The site on this target, a C_GCAxxG_C_C family protein from Bacillota, poses a mixed chemical problem. Leucine, phenylalanine and isoleucine side chains lie among charged, mostly acidic residues, on helices and loops that include the end of the chain. A binder has to cover the nonpolar surface while leaving each polar group with either a partner or access to water.

Our binder is a 120-residue nanobody (VHH), numbered sequentially along its chain rather than by an antibody scheme. Nothing here is measured experimentally: all structures and binding outcomes are computed.

Target sequence: MSRADIAKENFLKGYTCAQAVLLAFSDLTHADEETAKKISLPFGGGTGRLRLTCGSLSGAVMALGLLFSDTKTDPENKREVYAAVQELAARFKAENGSLICGELLTGAHLKADTAAAPEARTAEYYKKRPCPELVYSAAKILEEYLEEKGIAD

Starting binder: QVQLQESGGGLVQPGGSLRLSCAASGSDSRFYLMGWYRQDPGKGRELVALIFIGGATKYAGSVKGRFTISRDNAKNTVYLEMSSLKPEDTAVYYCNARKFAGPTDYDEFWGQGTQVTVSS

The predicted pose of the binder on its target:
Amino acid sequence: MSRADIAKENFLKGYTCAQAVLLAFSDLTHADEETAKKISLPFGGGTGRLRLTCGSLSGAVMALGLLFSDTKTDPENKREVYAAVQELAARFKAENGSLICGELLTGAHLKADTAAAPEARTAEYYKKRPCPELVYSAAKILEEYLEEKGIAD
Amino acid sequence: QVQLQESGGGLVQPGGSLRLSCAASGSDSRFYLMGWYRQDPGKGRELVALIFIGGATKYAGSVKGRFTISRDNAKNTVYLEMSSLKPEDTAVYYCNARKFAGPTDYDEFWGQGTQVTVSS
Repeated sequence: MSRADIAKENFLKGYTCAQAVLLAFSDLTHADEETAKKISLPFGGGTGRLRLTCGSLSGAVMALGLLFSDTKTDPENKREVYAAVQELAARFKAENGSLICGELLTGAHLKADTAAAPEARTAEYYKKRPCPELVYSAAKILEEYLEEKGIAD
Repeated sequence: QVQLQESGGGLVQPGGSLRLSCAASGSDSRFYLMGWYRQDPGKGRELVALIFIGGATKYAGSVKGRFTISRDNAKNTVYLEMSSLKPEDTAVYYCNARKFAGPTDYDEFWGQGTQVTVSS
């Protein structure tokens, strides 16, 4: 199973889109699972349902950061990491039309509700939402990016 | 201009230990990935271990639990601590390093190799 498949399965189990994508790369990042779940949770719903940056993309960016960010931050490493983030975002936008949760939901004819209470994860929720496919897309893009950087399984 | 210099190879008895080092020179930037590969005569190079600039590691199954990779980003140096060595670990060990080269590519560099021989 690809990491894109794993990310989609994670989302269908009830994880947020950010959690779903980040956890799909646990074999490479070796991030503590409890910590990964905690830090990524608030990025669901385009950051706590503010409907900003898509949580799927945020999860991929978190995984990328764990692999490519130096612990002693310097201008060159920041530049390289920012460029990698911009590359993932450009691919995500090209494939899905936007980086923004609210725009992605509206494009799927859904209301981008910002109330803090999460929606129920029903069969209808999963059928109507673009999120399972967005999670798949973000994880696929990161996986392809890593392969292009010579990181293969 | 980038050069990778391995050191630390040699002859050891089964069960012994060695520490390989590889220092990079001639680079104006750090490597997002450094690692070790090994090659038996007549075979291709095989992955031994990789370490990302962020510290995450990946090991070949045959060495996991016996070998430890680490790096010093400030010195552009990668290390391989090898313990519980077996005759099948006998090989030429090559240092590998990769730099970002563009949106879809990387520059890859190899050392000249250092011989590790595990024999009684």

In the starting model, the binder's CDR1 reaches target F68, D70, D74 and K149. CDR2 covers target L67, F68 and I151, while CDR3 lies along target E148 to G150. Each mutant is built on the current lead and compared with it, beginning with this design.

## Mutant 1: F100W+T104A

The F100W+T104A variant is predicted to bind about as tightly as the current lead, which stays in place. In CDR3, F100 rests against target F68, E80 and K149, whereas the larger tryptophan keeps only E80. Binder position 104 merely grazes the target as either threonine or alanine. The contacts do not explain why the lost packing has no apparent cost.

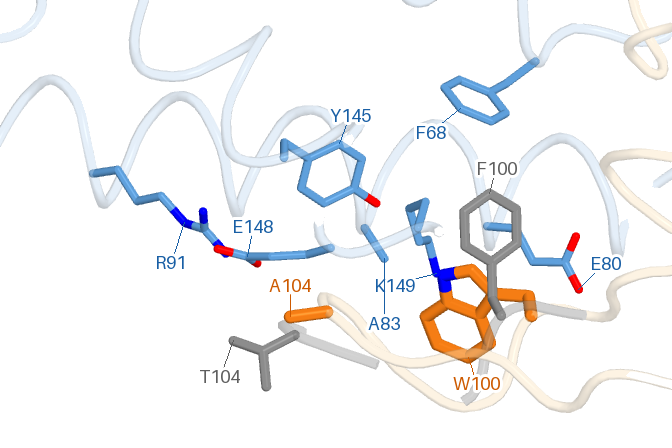
F100W+T104A, with old side chains in gray, new ones in orange and target residues, including F68, E80, R91 and K149, in blue. These views use one predicted model apiece and draw its polar contacts as dashes; the text follows the consensus of the predictions, so the two can differ.

## Mutant 2: R98T+G102I

The sequence containing R98T+G102I is expected to bind far more loosely and is dropped. In the lead, CDR3 residue R98 hydrogen-bonds to the backbone of target G150, and the G102 backbone bonds to target K149. The mutant cannot be placed reliably, so its contacts are unknown. Threonine may lack the reach, or isoleucine may distort a loop shaped around glycine.

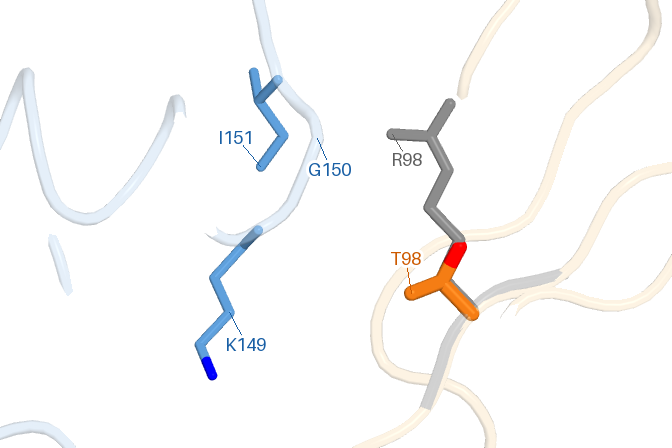
R98T, with the mutant laid onto the lead's pose, near target K149, G150 and I151.

## Mutant 3: Y32F+Y106P

The complex bearing Y32F+Y106P is predicted to be far looser, so the lead stands. Y32 in CDR1 touches target F68 and K149 and hydrogen-bonds to the K149 backbone, while Y106 in CDR3 covers target E148 to G150. No dependable binding mode emerges for the mutant. Phenylalanine lacks the hydroxyl, and proline removes an aromatic ring and constrains the backbone; either could be responsible.

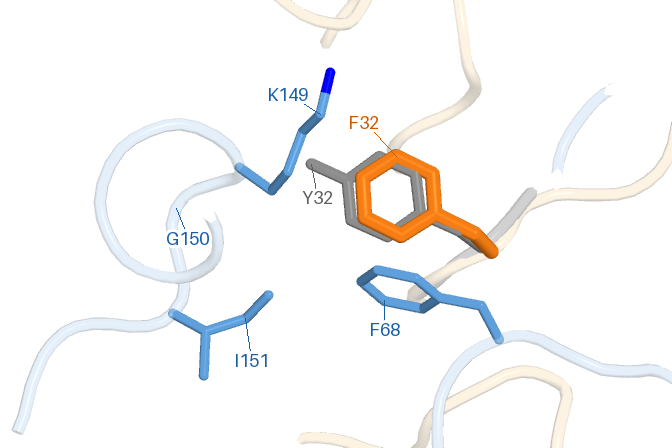
Y32F beside target F68, K149, G150 and I151.

## Mutant 4: I53P+G54D

I53P+G54D shows a large loss in computed affinity and is set aside. In the lead's CDR2, I53 lies against target F68 and D70, and G54 shares a backbone hydrogen bond with target L67. The mutant's position on the target is uncertain. Proline could bend the loop away, and aspartate could be unwelcome near backbone carbonyls and acidic target D70.

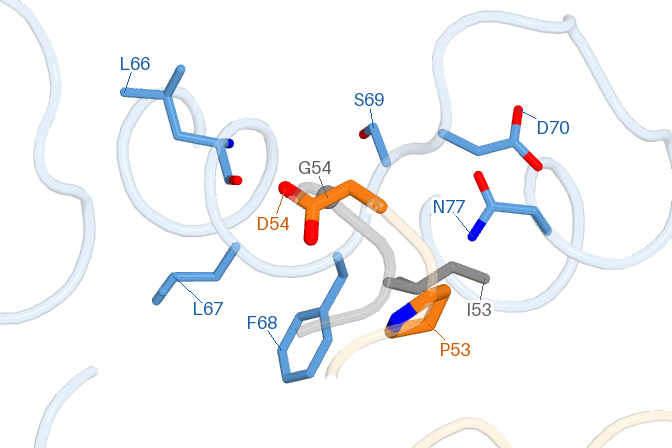
I53P+G54D beside target L66 to D70 and N77.

## Mutant 5: R98N+Y106M

The change R98N+Y106M is modelled as destabilizing for binding and is not kept. Binder N98 bonds to the backbone of target K149 instead of G150, and M106 touches only K149, leaving target E148 and G150. Binder T104 gains contact with target E87, but N73 loses target D70 and G102 loses its bond to target K149. Thinner coverage near the target's chain end plausibly contributes, though the substitutions cannot be judged separately.

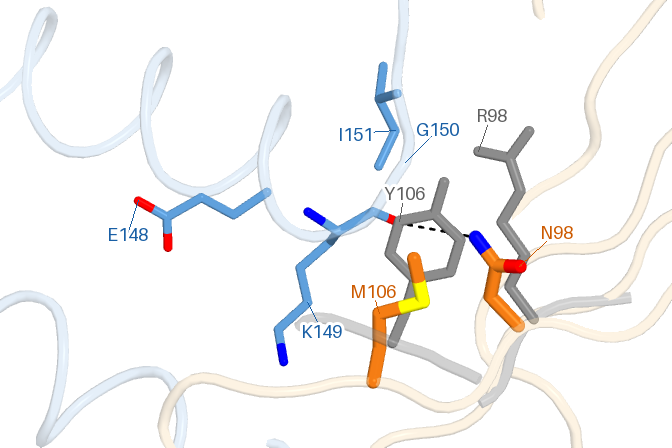
R98N+Y106M along target E148 to I151.

## Mutant 6: G54N+T104F

Bearing G54N+T104F, the binder is predicted to bind much less strongly, and the lead is unchanged. Binder G54 sits by the backbone of target L67, while T104 only brushes target R91, E148 and K149. Without a trustworthy mutant structure, we can only suggest that asparagine crowds CDR2 or that phenylalanine suits its charged surroundings poorly.

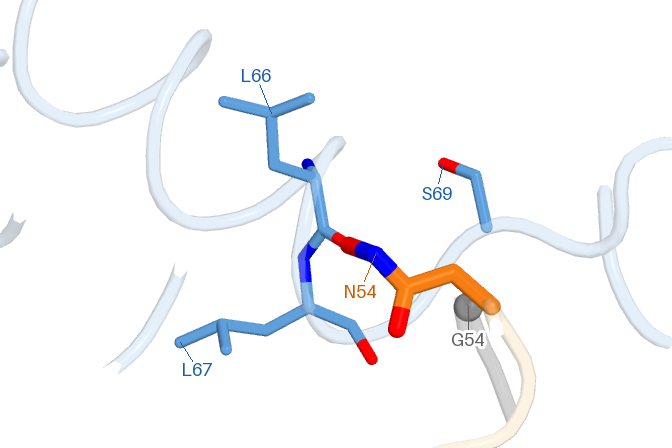
G54N beside target L66, L67 and S69.

## Mutant 7: T57Y

The T57Y variant is predicted to bind more tightly and becomes the current lead. T57 in CDR2 offers only a backbone hydrogen bond to target H30. Tyrosine instead lies against H30 and pairs its backbone with that of target L28. Its neighbours also settle in, binder A56 on target L67 and binder K58 on target L28. The broad ring probably helps seat this edge of the loop.

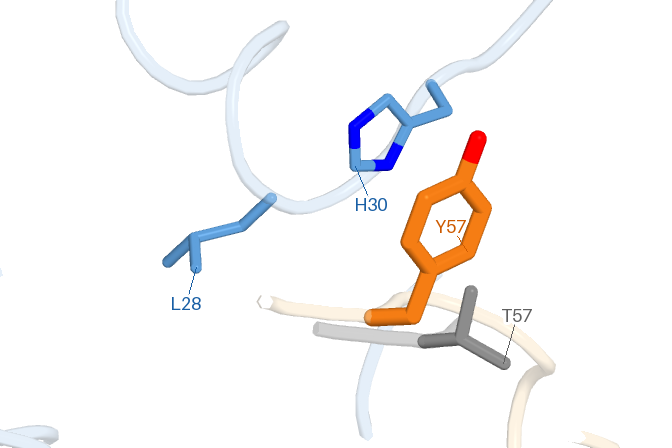
T57Y beside target L28 and H30.

## Mutant 8: I53Y

The sequence containing I53Y is expected to bind more loosely and is not carried forward. Tyrosine hydrogen-bonds to target D70 and reaches target N77, but gives up isoleucine's packing against target F68. Binder R30 also gains N77, while S29 loses target E76 and framework N73 loses target D70. The new hydrogen bond apparently does not repay what the bulkier ring displaces.

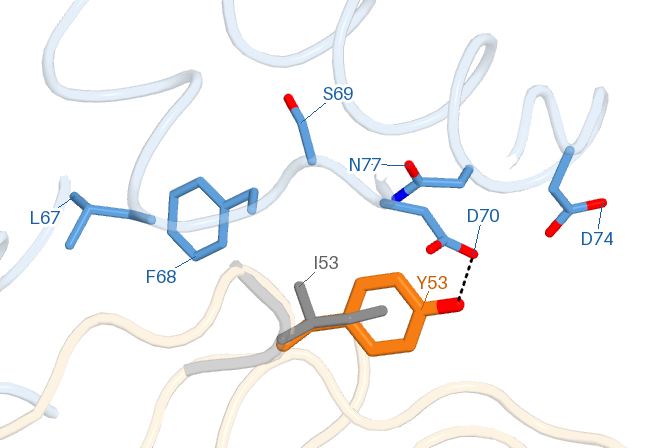
I53Y among target F68, D70, D74 and N77.

## Mutant 9: R98K+D105G

The complex bearing R98K+D105G is predicted to be tighter, and both CDR3 substitutions join the current lead. Binder K98 still rests on target G150 but lacks the hydrogen bonds that arginine makes to the target backbone at K149 and G150. Binder G105 keeps aspartate's backbone bond to target K149, which needs no side chain. With no new contact, the structure does not explain the gain.

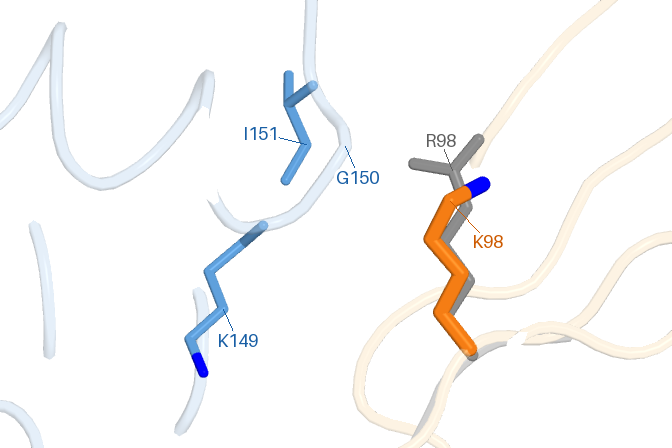
R98K beside target K149, G150 and I151.

## Mutant 10: G54S+T104R

G54S+T104R shows a gain in computed affinity and becomes the current lead. In place of glycine's backbone bond, binder S54 hydrogen-bonds to the backbones of target L66 and L67 and nestles against L67. Binder R104 forms a salt bridge with target E148, despite approaching positively charged target R91, and binder P103 takes over threonine's contact with target E87.

Some contacts go: binder A56 and N73 stop packing against target L67 and D70, and Y57 loses its bond to target L28. The new polar interactions seem to outweigh this, but either substitution could supply the benefit.

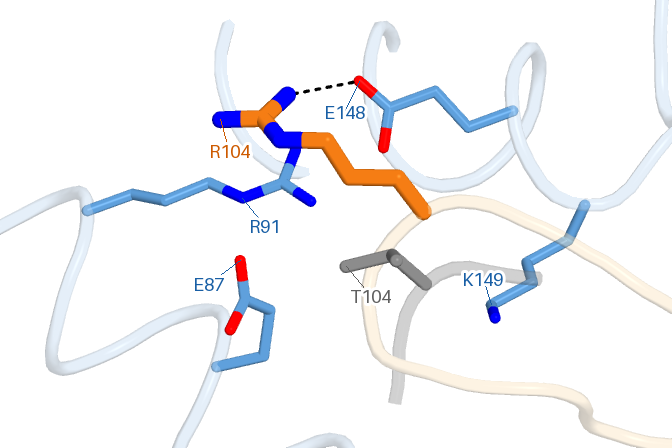
T104R among target E87, R91, E148 and K149.

## Mutant 11: K58R+R104A

The change K58R+R104A is modelled as destabilizing for binding, so the lead stays. K58 in CDR2 touches target L28, bonds to the backbone of target A152 and forms a salt bridge with target D153. Arginine keeps the charge but merely touches D153. Meanwhile, binder A104 cannot form the salt bridge with target E148. Lost charge pairing in either loop could account for the result.

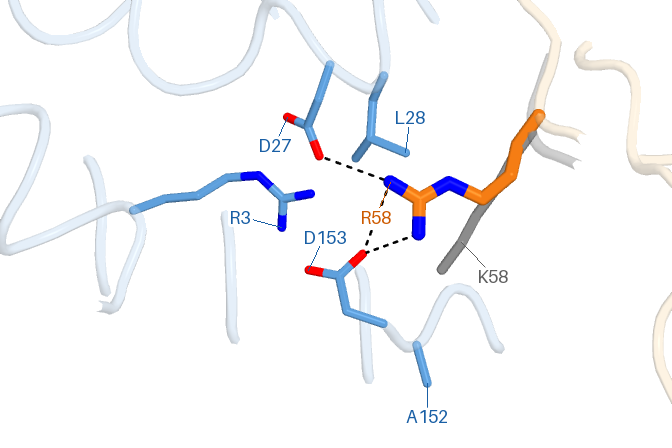
K58R near target D27, L28, A152 and D153.

## Mutant 12: Y32V+F52H

Bearing Y32V+F52H, the binder is expected to bind far less strongly, and the pair is discarded. In the lead, F52 in CDR2 covers target L67, F68 and I151, and binder Y32 also meets F68. The mutant has no reliably predicted placement. Shrinking one aromatic residue and making the other more polar probably undermines the hydrophobic centre of the interface.

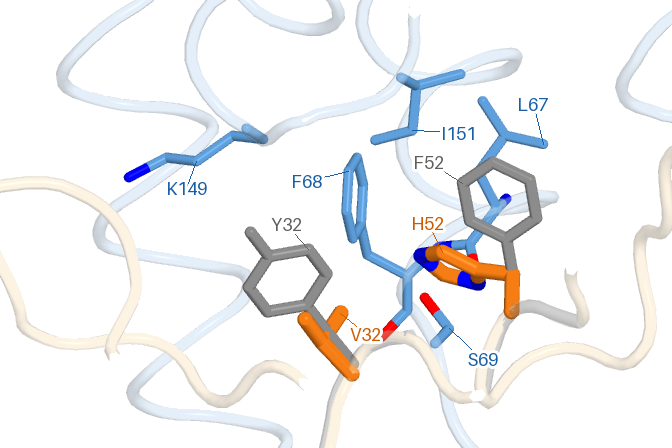
Y32V+F52H, with the mutant laid onto the lead's pose, near target L67, F68, K149 and I151.

## Mutant 13: Y32Q

The Y32Q variant is predicted to bind less tightly than the current lead and is not kept. Glutamine still touches target F68 and finds a hydrogen bond to target E80, but loses both the packing and the backbone bond at target K149. Binder F100 also leaves target E80. This single substitution suggests that tyrosine's value lies in joining a rigid packing surface to a well-placed hydrogen bond.

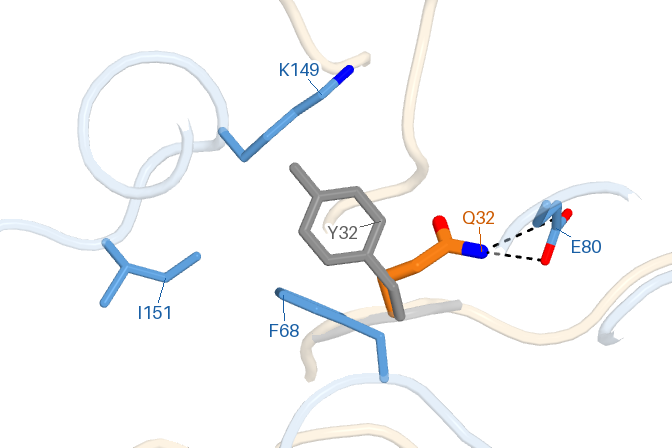
Y32Q among target F68, E80, K149 and I151.

## Mutant 14: G105D

The sequence containing G105D is expected to bind with unchanged tightness, and the lead keeps glycine. Both residues bond to target K149 through their backbone, and binder R104 adds a contact with target R91. Because this reversal is neutral, the predicted gain in mutant 9 more likely comes from R98K, although the surrounding sequence has since changed.

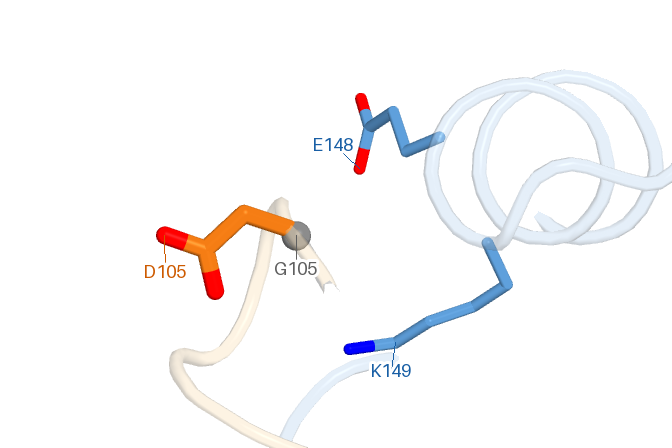
G105D beside target E148 and K149.

## Mutant 15: Y106G

The complex bearing Y106G is predicted to be looser, so tyrosine stays. It spans target E148, K149 and G150, whereas glycine makes no lasting contact. Binder G102 also loses its bond to target K149, P103 leaves target E87, and R104 is no longer close to target R91. The ring appears both to cover the target and to hold the rest of CDR3 in position.

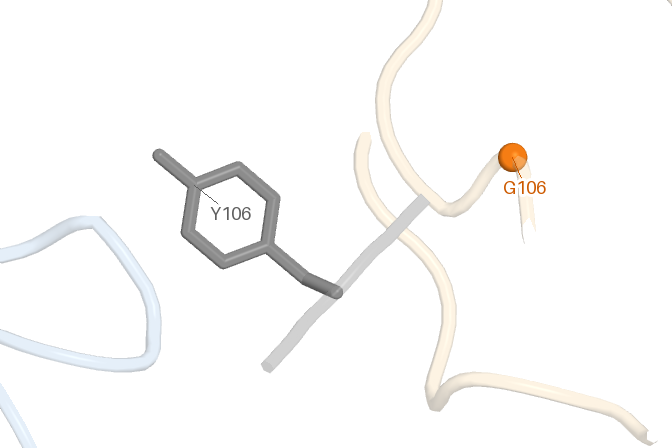
Y106G, with the lead laid onto the mutant's pose and no target residue near enough to draw.

## Mutant 16: I53V+Y57Q

I53V+Y57Q shows essentially no change in computed affinity, and the lead is retained. Binder V53 preserves isoleucine's packing against target F68 and D70. Binder Q57 trades tyrosine's packing against target H30 for a backbone hydrogen bond, and binder L33 loses contact with target I151. Both substitutions seem tolerated, although opposing effects could cancel.

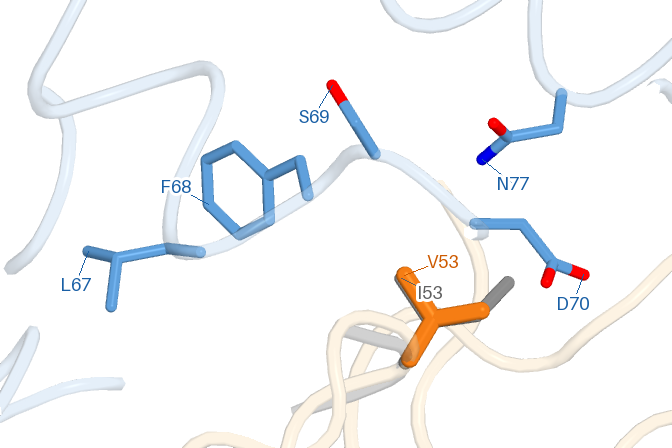
I53V beside target L67 to D70 and N77.

## Mutant 17: I53Q

The change I53Q is modelled as destabilizing for binding and is not adopted. Glutamine hydrogen-bonds to target D70 but no longer packs against it or target F68. Binder A56 regains target L67, while N73 loses its own bond to D70. As with tyrosine, a polar group here seems to replace an existing hydrogen bond at the price of nonpolar contact.

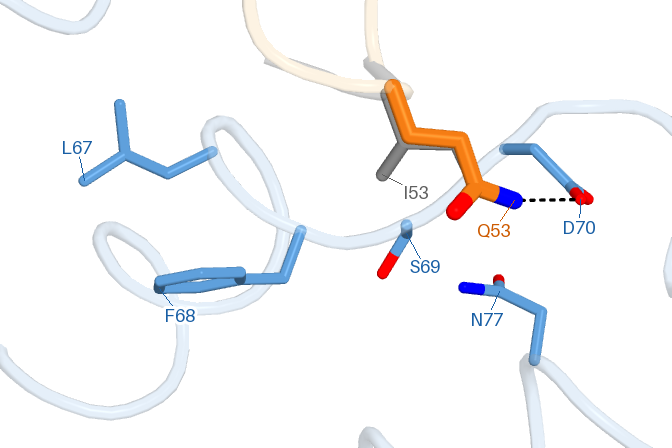
I53Q beside target L67 to D70 and N77.

## The final design and its site

The best design is mutant 10, which carries G54S+T57Y+R98K+T104R+D105G and is predicted to bind far more tightly than the start.

Final binder: QVQLQESGGGLVQPGGSLRLSCAASGSDSRFYLMGWYRQDPGKGRELVALIFISGAYKYAGSVKGRFTISRDNAKNTVYLEMSSLKPEDTAVYYCNAKKFAGPRGYDEFWGQGTQVTVSS

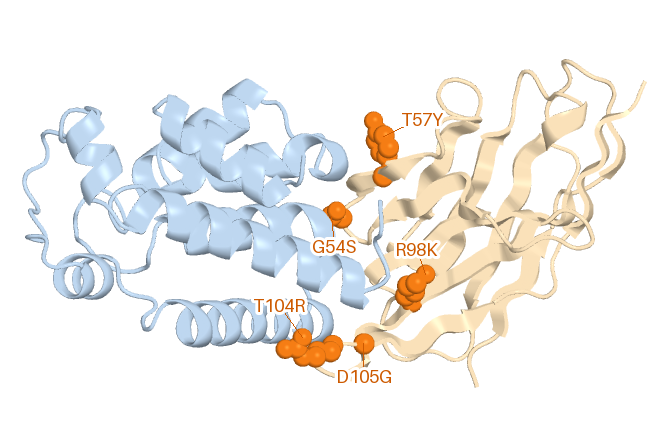
The final complex, with the target in pale blue, the binder in pale orange and side chains that differ from the start as orange spheres.

The predictions favor a binder that covers target L67, F68 and I151 with nonpolar side chains. Binder F52 sits at the centre, and position 53 suits a compact, branched residue such as isoleucine or, apparently, valine. Tyrosines at binder positions 32 and 106 hold the region around target K149, and each is supported by a single substitution. Tyrosine also improves on threonine at 57, beside target H30, though glutamine may serve too.

Around this centre, the favored design pairs positive side chains with target acids: R30 with D70 and D74, K58 with D153, and R104 with E148. It has a small serine at 54 and lysine at 98. These preferences are less certain, since R30 is never varied and the others change only in pairs. Binder position 105 works through its backbone and accepts glycine or aspartate.

The predictions argue against stripping the rings from binder positions 32 and 106, or trading the packing at 53 for a hydrogen bond. Paired substitutions also counsel caution with proline at 53 or 106, residues larger than serine at 54, short polar residues at 98 and bulk at 102.